The target is an NAD(P)-dependent oxidoreductase from Pseudomonadota.

Target sequence: MVNQLCIAGIVQGLAEGMALAKAADLNIPAVMETIAEAAAGSWQMSNRWKTMAAGEYEFGFAVDWMRKDLGIALREVSRLGGTAPLAALVDQFYADVQHEGGGQWDTSSLLTRLQR

Starting nanobody, numbered sequentially along the chain: QVQLQESGGGLVMTGGSLRLSCAVSGRTVSDLNTAWFRQAPGKEREFVSGMLVRYISSYSADSVKDRFTISRDKTKNTVYLQMNSLKPEDTAVYYCAAMDDDPNGRMDRPEDLDYWGQGTQVTVSS

The predicted pose of the binder on its target:
């Protein structure tokens, strides 16, 4: 539960950062390799930035699986009288990915919502 | 050298239960993504249930959802498949499989699994 709550925020932040870097025409490998060793670094960043840049998502941890886990986590948070507003929002973003037919795509497919 | 050995298969009546075991050697089960697959005669090998270590999560195929549960015992270095409410269509050879922690690997794709057991026959009779 806790792991997936953290991943939801990490991957959404990664997707928004990559969308900015792409829109600004930055050197994606240089930026991401630098940031991966800095305070914003994560396993998700290190292992997903290349495939996200290439638009490849048919691998890893499926959106369908992530939504199951987020659903469990959000119900538990509510049962304990707490809130997880970022995780709830990101779960809805994954619902958007599913509606595009991406239920079997990796969790990093949140970037597809931000590409124009 | 990672080796997987299944056991616990057999003949069981419709509605019955079985627990399959997969003894893992050469690596701790905590360091592997593990899955169960099955293959019925004349069909392709299909995903049944799997466990992803890095995500601390497990999944089962829709066809066995709520009836089959994957689990592991770190002390015995063993993966289990608890099969309940068995149906004749569950008749198949069941394989234990595993892959290293590959960031791009999928536990539900047979080609991504690095290690395979020999299989154990499960037969569900009417």
């Amino acid at each position: 539960m806790v792991n997936q709550l953290c991943i939801a925020g990490i991957v959404q932040g990664l997707a928004e950062g990559m969308a900015l870097a792409k829109a600004a025409d930055l050197n994606i490998p240089a930026v991401m390799e630098t940031i991966a060793e800095a305070a914003a670094g994560s396993w998700q960043m290190s292992n997903r930035w290349k495939t996200m840049a290439a638009g490849e998502y048919e691998f890893g941890f499926a959106v369908d699986w992530m939504r199951k886990d987020l659903g469990i986590a959000l119900r538990e948070v509510s049962r304990l009288g707490g809130t997880a507003p970022l995780a709830a929002l990101v779960d809805q973003f994954y619902a958007d990915v599913q509606h595009e037919g991406g239920g079997q795509w990796d969790t990093s497919s949140l970037l597809t919502r931000l590409q124009r | 050298q990672v080796q997987l050995q299944e056991s616990g298969g057999g003949l069981v009546m419709t509605g019955g239960s079985l627990r399959l075991s997969c003894a893992v050697s050469g690596r701790t089960v905590s360091d592997l993504n593990t899955a169960w697959f099955r293959q019925a005669p004349g069909k392709e090998r299909e995903f049944v249930s799997g466990m992803l270590v890095r995500y601390i999560s497990s999944y089962s195929a829709d066809s066995v959802k709520d009836r089959f549960t994957i689990s592991r015992d770190k002390t015995k270095n063993t993966v289990y498949l608890q099969m309940n409410s068995l149906k004749p269509e569950d008749t198949a050879v069941y394989y234990c499989a595993a892959m290293d922690d590959d960031p791009n690997g999928r536990m539900d794709r047979p080609e991504d699994l690095d290690y395979w057991g020999q299989g154990t026959q499960v037969t569900v009779s009417s």

All structures and binding changes described here are computed predictions, not laboratory measurements.

The double swap Y55M and S57Y is expected to weaken binding relative to the starting nanobody, which serves as the template. In CDR2, Met55 keeps the backbone hydrogen bonds to target Asn3 and Gln4 and still lies against Ile7 and Phe61, but lacks the tyrosine's hydrogen bond to Gln44. Binder Tyr57 trades the serine's hydrogen bond to target Asp69 for packing against Asp69 and Trp65. Either lost bond could explain the decline.

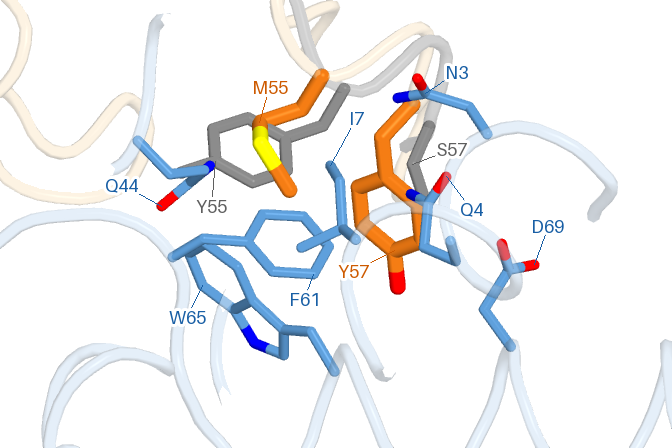
Y55M and S57Y are shown with old side chains in gray, new ones in orange, and target residues, including Gln44, Phe61 and Asp69, in blue. Here and below, any dashes link polar atoms that lie close in one sampled model; a bond that most other predictions lack is treated as absent in the text.

With Y55D and N104L, predicted affinity probably sinks below that of the template. Binder Asp55 retains only a backbone hydrogen bond to target Asn3, and a short, charged side chain seems a poor partner for the hydrophobic Ile7 and Phe61. In CDR3, Leu104 still touches target Phe59 but loses the asparagine's bond to Arg48.

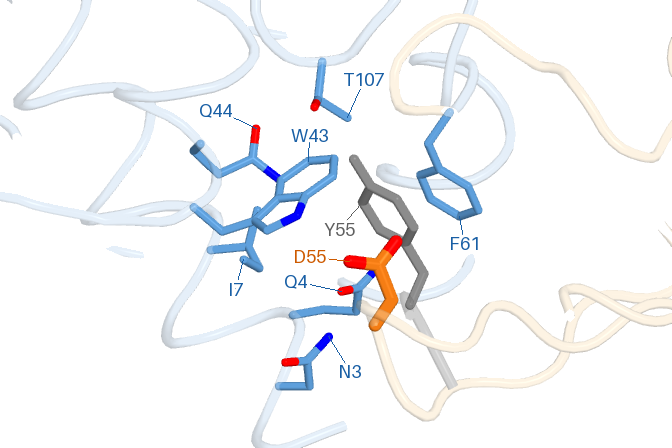
Y55D is shown with target Asn3, Gln4, Ile7, Gln44 and Phe61.

Set against the template, M107I is predicted to bind better, and this mutant becomes the new template. Both side chains rest on target Trp65, so the contacts do not explain the gain. The branched, less flexible isoleucine may simply fit the indole ring better.

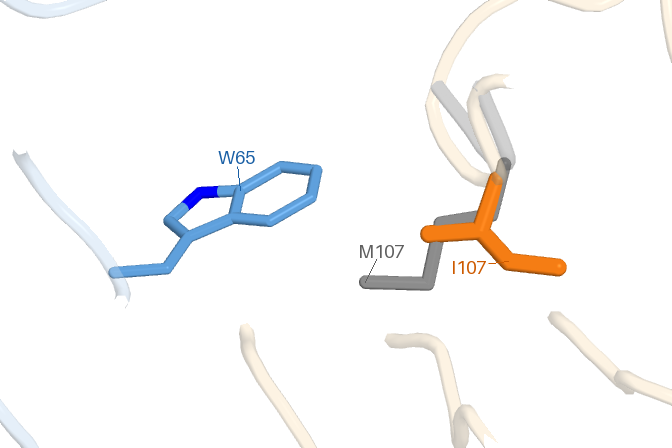
M107I is shown with target Trp65.

It would seem that S57E leaves modelled affinity lower. Binder Ser57 touches target Phe61 and hydrogen-bonds to Asp69, whereas glutamate brings a negative charge up to that aspartate. Repulsion probably outweighs its new bond to the backbone of target Met1. Nearby, binder Ser58 and Tyr59 lose contact with target Lys68.

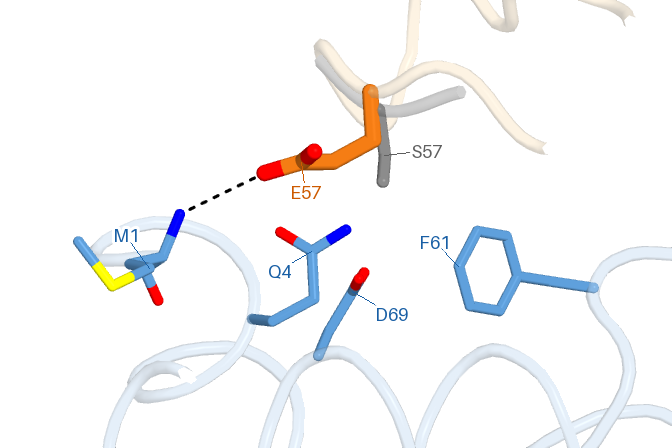
S57E is shown with target Met1, Gln4, Phe61 and Asp69.

Together, Y59F and N104T make the nanobody bind better in the prediction, and both enter the template. Binder Tyr59 contacts target Phe61, Trp65 and Lys68 and hydrogen-bonds to Asp69, while the phenylalanine touches only Trp65. Binder Thr104 stays against target Phe59 but gives up the bond to Arg48. A backbone hydrogen bond regained between binder Gly105 and target Gly60 may compensate, although the contacts offer no clear explanation and neither swap can be credited alone.

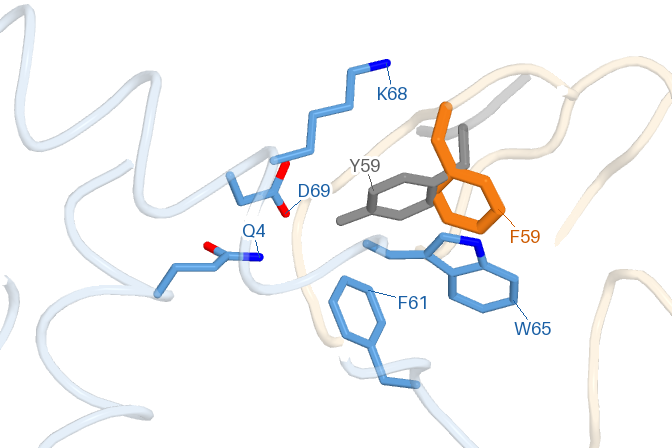
Y59F is shown with target Phe61, Trp65, Lys68 and Asp69.

According to the prediction, the G105L mutant binds much like the template, which is kept. Binder residue 105 bonds to target Gly60 backbone to backbone, and leucine can do this as well as glycine. Binder Thr104 slips off target Phe59 at no evident cost.

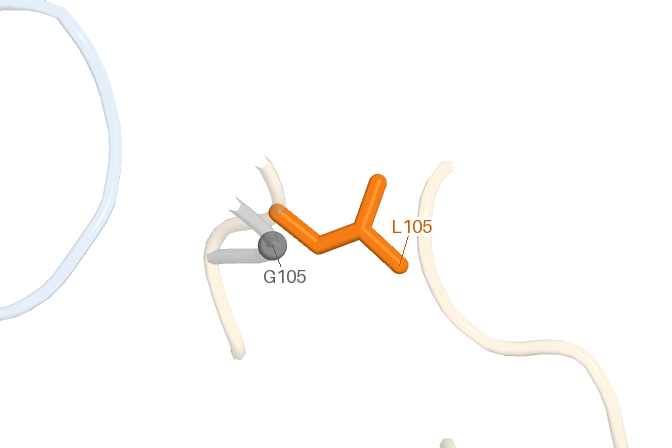
G105L is shown with no target residue near enough to draw.

The combination of R54F, Y55V, T104W and R106L is expected to weaken binding greatly. The mutant cannot be placed reliably on the target, so its contacts are unknown. In the template, Arg54 lies on target Trp43, Tyr55 reaches target residues including Ile7, Gln44 and Phe61, Thr104 touches target Phe59, and Arg106 bonds to target Gln104. Disturbing both binding loops at once probably removes too much support.

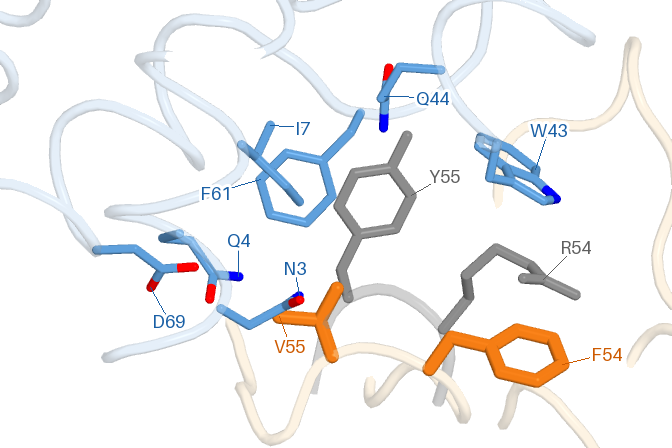
Y55V and R54F are laid onto the earlier design's pose, with target Ile7, Trp43, Gln44 and Phe61.

With T104N and D108N, computed affinity probably stays level, and the template is unchanged. Binder Asn104 only grazes target Arg48, Thr51, Phe59 and Gly60. Binder Asn108 keeps the aspartate's contact with target Trp65 and adds a hydrogen bond to Gln104, while binder Arg106 gains bonds to the backbone of target Phe59 and Gly60. Extra hydrogen bonds need not help, perhaps because polar groups must shed water to form them.

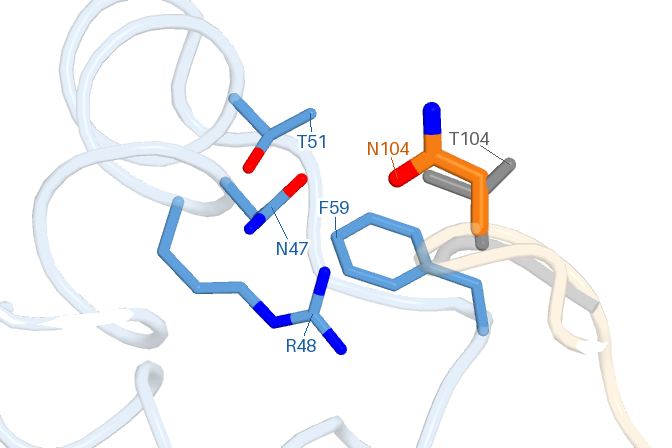
T104N is shown with target Asn47, Arg48, Thr51 and Phe59.

Compared with the template, the mutant carrying R54F, Y55K, F59L and I107L is predicted to bind far worse. No dependable binding geometry emerges. The swaps replace the tyrosine that meets target Ile7 and Phe61 with a charged lysine, and also alter the side chains facing target Trp43 and Trp65. Their separate costs cannot be told apart.

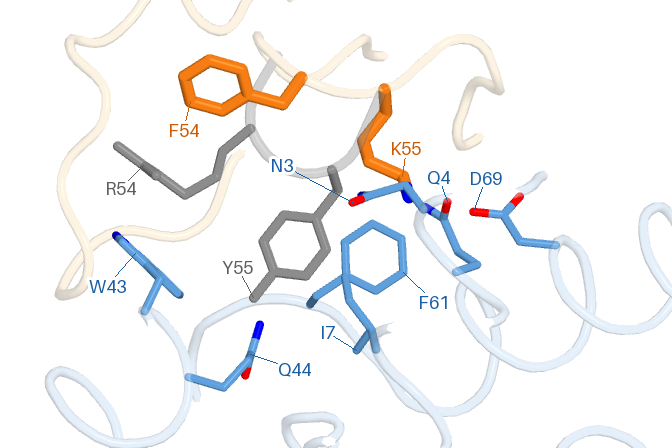
Y55K and R54F are laid onto the earlier design's pose, with target Ile7, Trp43, Gln44 and Phe61.

R106S would seem to leave predicted affinity lower. Binder Arg106 lies against target Phe59 and Trp65 and hydrogen-bonds to both the backbone and side chain of Gln104. Serine offers only a bond to the backbone of target Gly60, and binder Leu52 also leaves target Trp65. The site appears to suit arginine's length and polar tip.

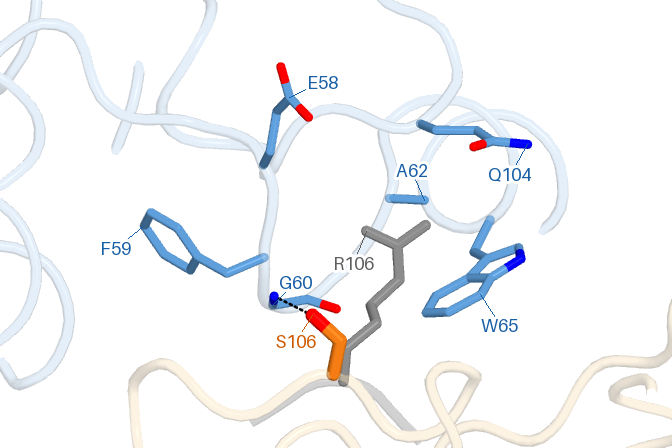
R106S is shown with target Phe59, Gly60, Trp65 and Gln104.

In the model, R54E with Y55L makes the nanobody bind far worse. Binder Glu54 still touches target Trp43, but Leu55 holds only Asn3 and Phe61 on the target, losing Gln4, Ile7, Gln44 and Arg48. Binder Leu52, Ile56 and Ser57 lose packing too. Leucine lacks the tyrosine's reach and hydroxyl, which may loosen CDR2, though the charge reversal at binder position 54 could also contribute.

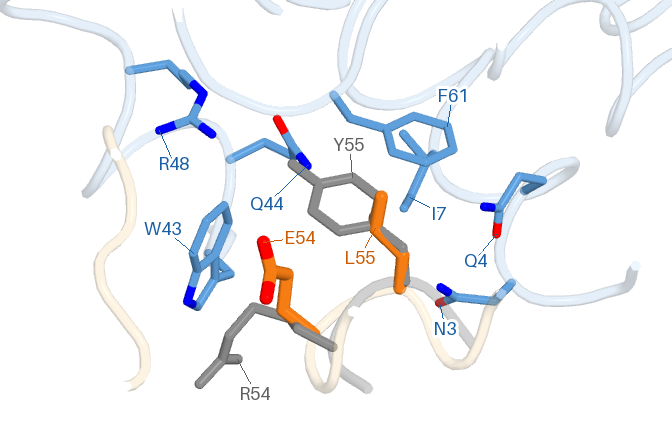
Y55L and R54E are shown with target Ile7, Trp43, Gln44, Arg48 and Phe61.

According to the prediction, the T28S mutant binds about as well as the template, and the swap is not retained. This CDR1 position makes no consistent target contact as either threonine or serine.

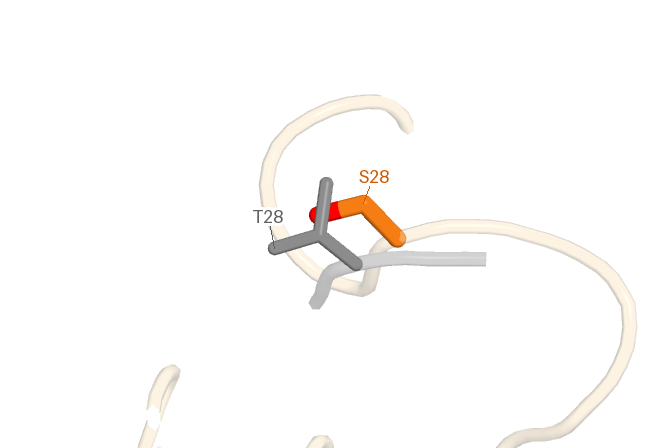
T28S is shown with no target residue near enough to draw.

The set S58D, F59T, G105N and D108N is expected to leave binding roughly as is, so the template stands. Binder Asp58 forms a backbone hydrogen bond to target Lys68, which the serine only brushes. Binder Thr59 both touches and hydrogen-bonds to target Trp65, suggesting that an aromatic ring is dispensable here. Binder Asn105 preserves the link to target Gly60. Binder Asn108 gains a bond to target Gln104, while binder Arg106 loses its bond to that side chain and gains others to the backbone of target Phe59 and Gly60. These changes may offset one another.

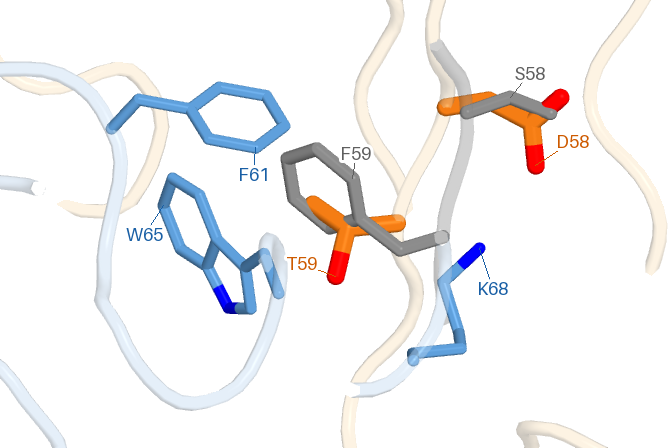
F59T and S58D are shown with target Phe61, Trp65 and Lys68.

With S30D, F59M, G105L and D114A, modelled affinity probably rises above that of the template, and all four swaps are carried forward. Binder Met59 takes over the packing against target Trp65, and Leu105 keeps the backbone bond to target Gly60. Binder positions 30 and 114 have no lasting target contact before or after, while binder Leu52 and Thr104 lose touch with target Trp65 and Phe59, respectively. The contacts thus leave the gain unexplained. G105L was neutral alone, so the benefit presumably involves the other swaps.

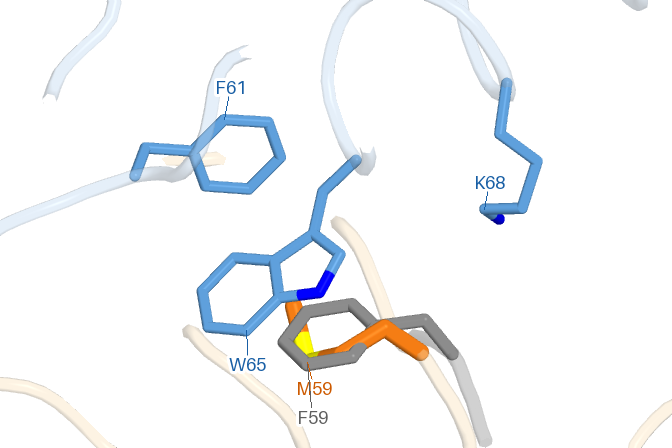
F59M is shown with target Phe61, Trp65 and Lys68.

Against this template, S58L with D108R is predicted to bind far worse. Binder Leu58 keeps the backbone bond to target Lys68, and Arg108 still touches target Trp65 while adding a bond to Gln104. However, binder Arg106 loses its hold on both target Trp65 and Gln104 and meets Glu58 instead. The long, positively charged newcomer may push this nearby arginine out of place.

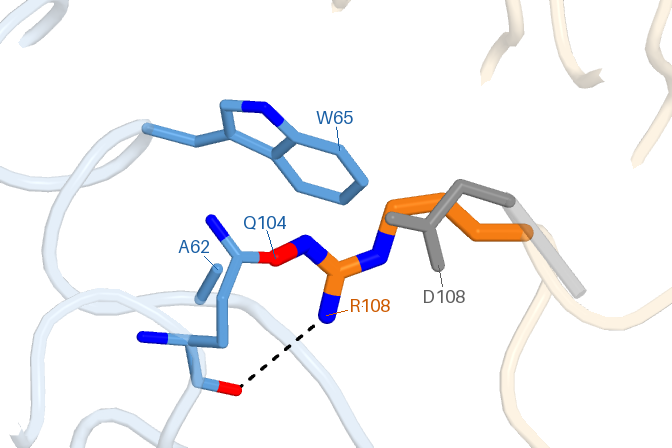
D108R is shown with target Ala62, Trp65 and Gln104.

It would seem that D108V leaves computed affinity much lower. Valine maintains the contact with target Trp65, yet binder Arg106 again abandons target Trp65 and Gln104 for Glu58. Since valine is uncharged and asparagine was tolerated earlier, a small polar side chain at binder position 108 probably helps to keep Arg106 in position.

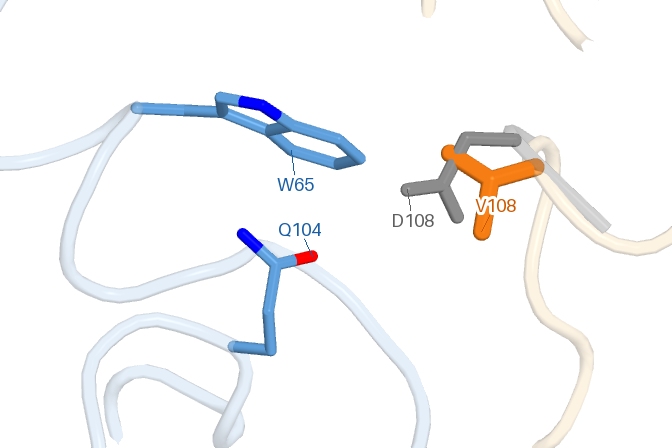
D108V is shown with target Trp65 and Gln104.

S58D alone makes little difference to predicted binding and is not adopted. Serine and aspartate both bond to target Lys68 through the binder's backbone, which probably explains why the side chain matters little.

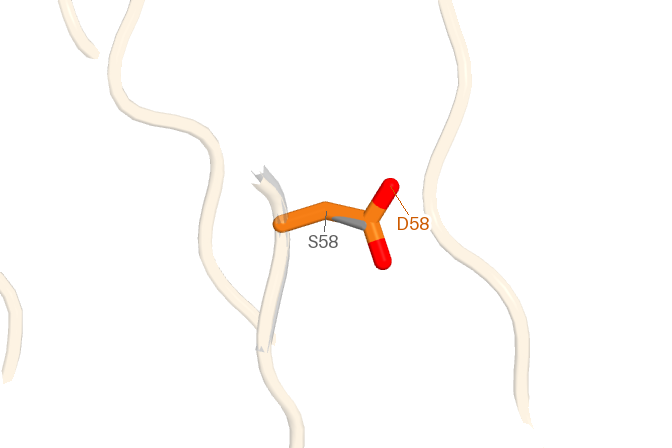
S58D is shown with no target residue near enough to draw.

According to the prediction, the mutant with Y55L and I107L binds far worse than the template. Binder Leu55 keeps the backbone bonds to target Asn3 and Gln4 and the contact with Phe61, but loses Ile7 and Gln44. Binder Leu107 no longer settles on target Trp65. Both replacements are hydrophobic, so side-chain shape and the tyrosine's hydroxyl may matter, but the loss cannot be divided between the swaps.

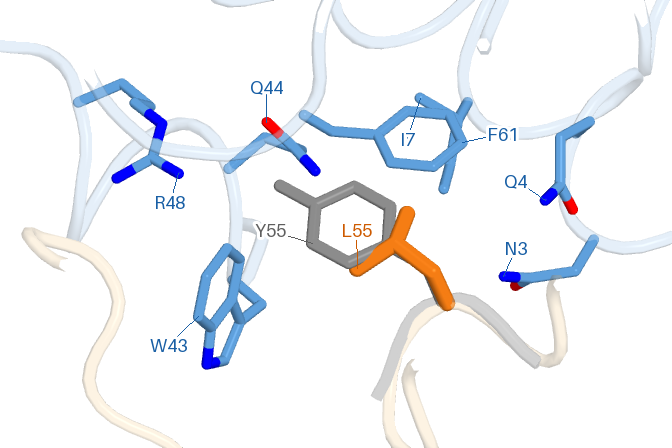
Y55L is shown with target Asn3, Gln4, Ile7, Gln44 and Phe61.

The best design overall carries S30D, Y59M, N104T, G105L, M107I and D114A. Its interface is modelled with confidence, and it is predicted to bind far better than the starting nanobody.

Final sequence: QVQLQESGGGLVMTGGSLRLSCAVSGRTVDDLNTAWFRQAPGKEREFVSGMLVRYISSMSADSVKDRFTISRDKTKNTVYLQMNSLKPEDTAVYYCAAMDDDPTLRIDRPEDLAYWGQGTQVTVSS

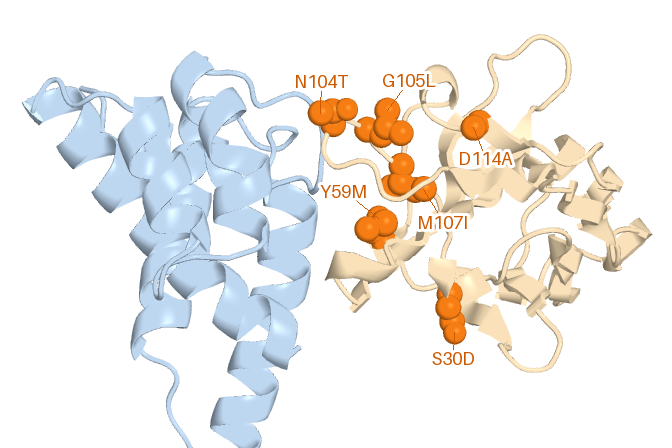
The final complex is shown with the target in pale blue, the binder in pale orange, and side chains that differ from the start as orange spheres.

The predictions favor a binder that covers the target's Phe61 and Trp65 with CDR2 and CDR3 while hydrogen-bonding to the polar residues around them. In CDR2, they favor Tyr55, which packs against target Ile7 and Phe61 and bonds to Gln44. Every mutant lacking it fares worse, although each also carries other swaps. They likewise favor a small hydrogen-bond donor, Ser57, beside target Asp69. In CDR3, the preferred arrangement is Arg106 reaching target Trp65 and Gln104, a branched Ile107 on that tryptophan, and aspartate or asparagine at binder position 108.

Binder positions 58 and 105 interact through the backbone and accept varied side chains. Binder position 59 tolerates several residues that touch target Trp65, with methionine in the best design. The predictions argue against a negative charge at binder position 57, shortening Arg106, placing valine or probably arginine at 108, and combinations that remove Tyr55.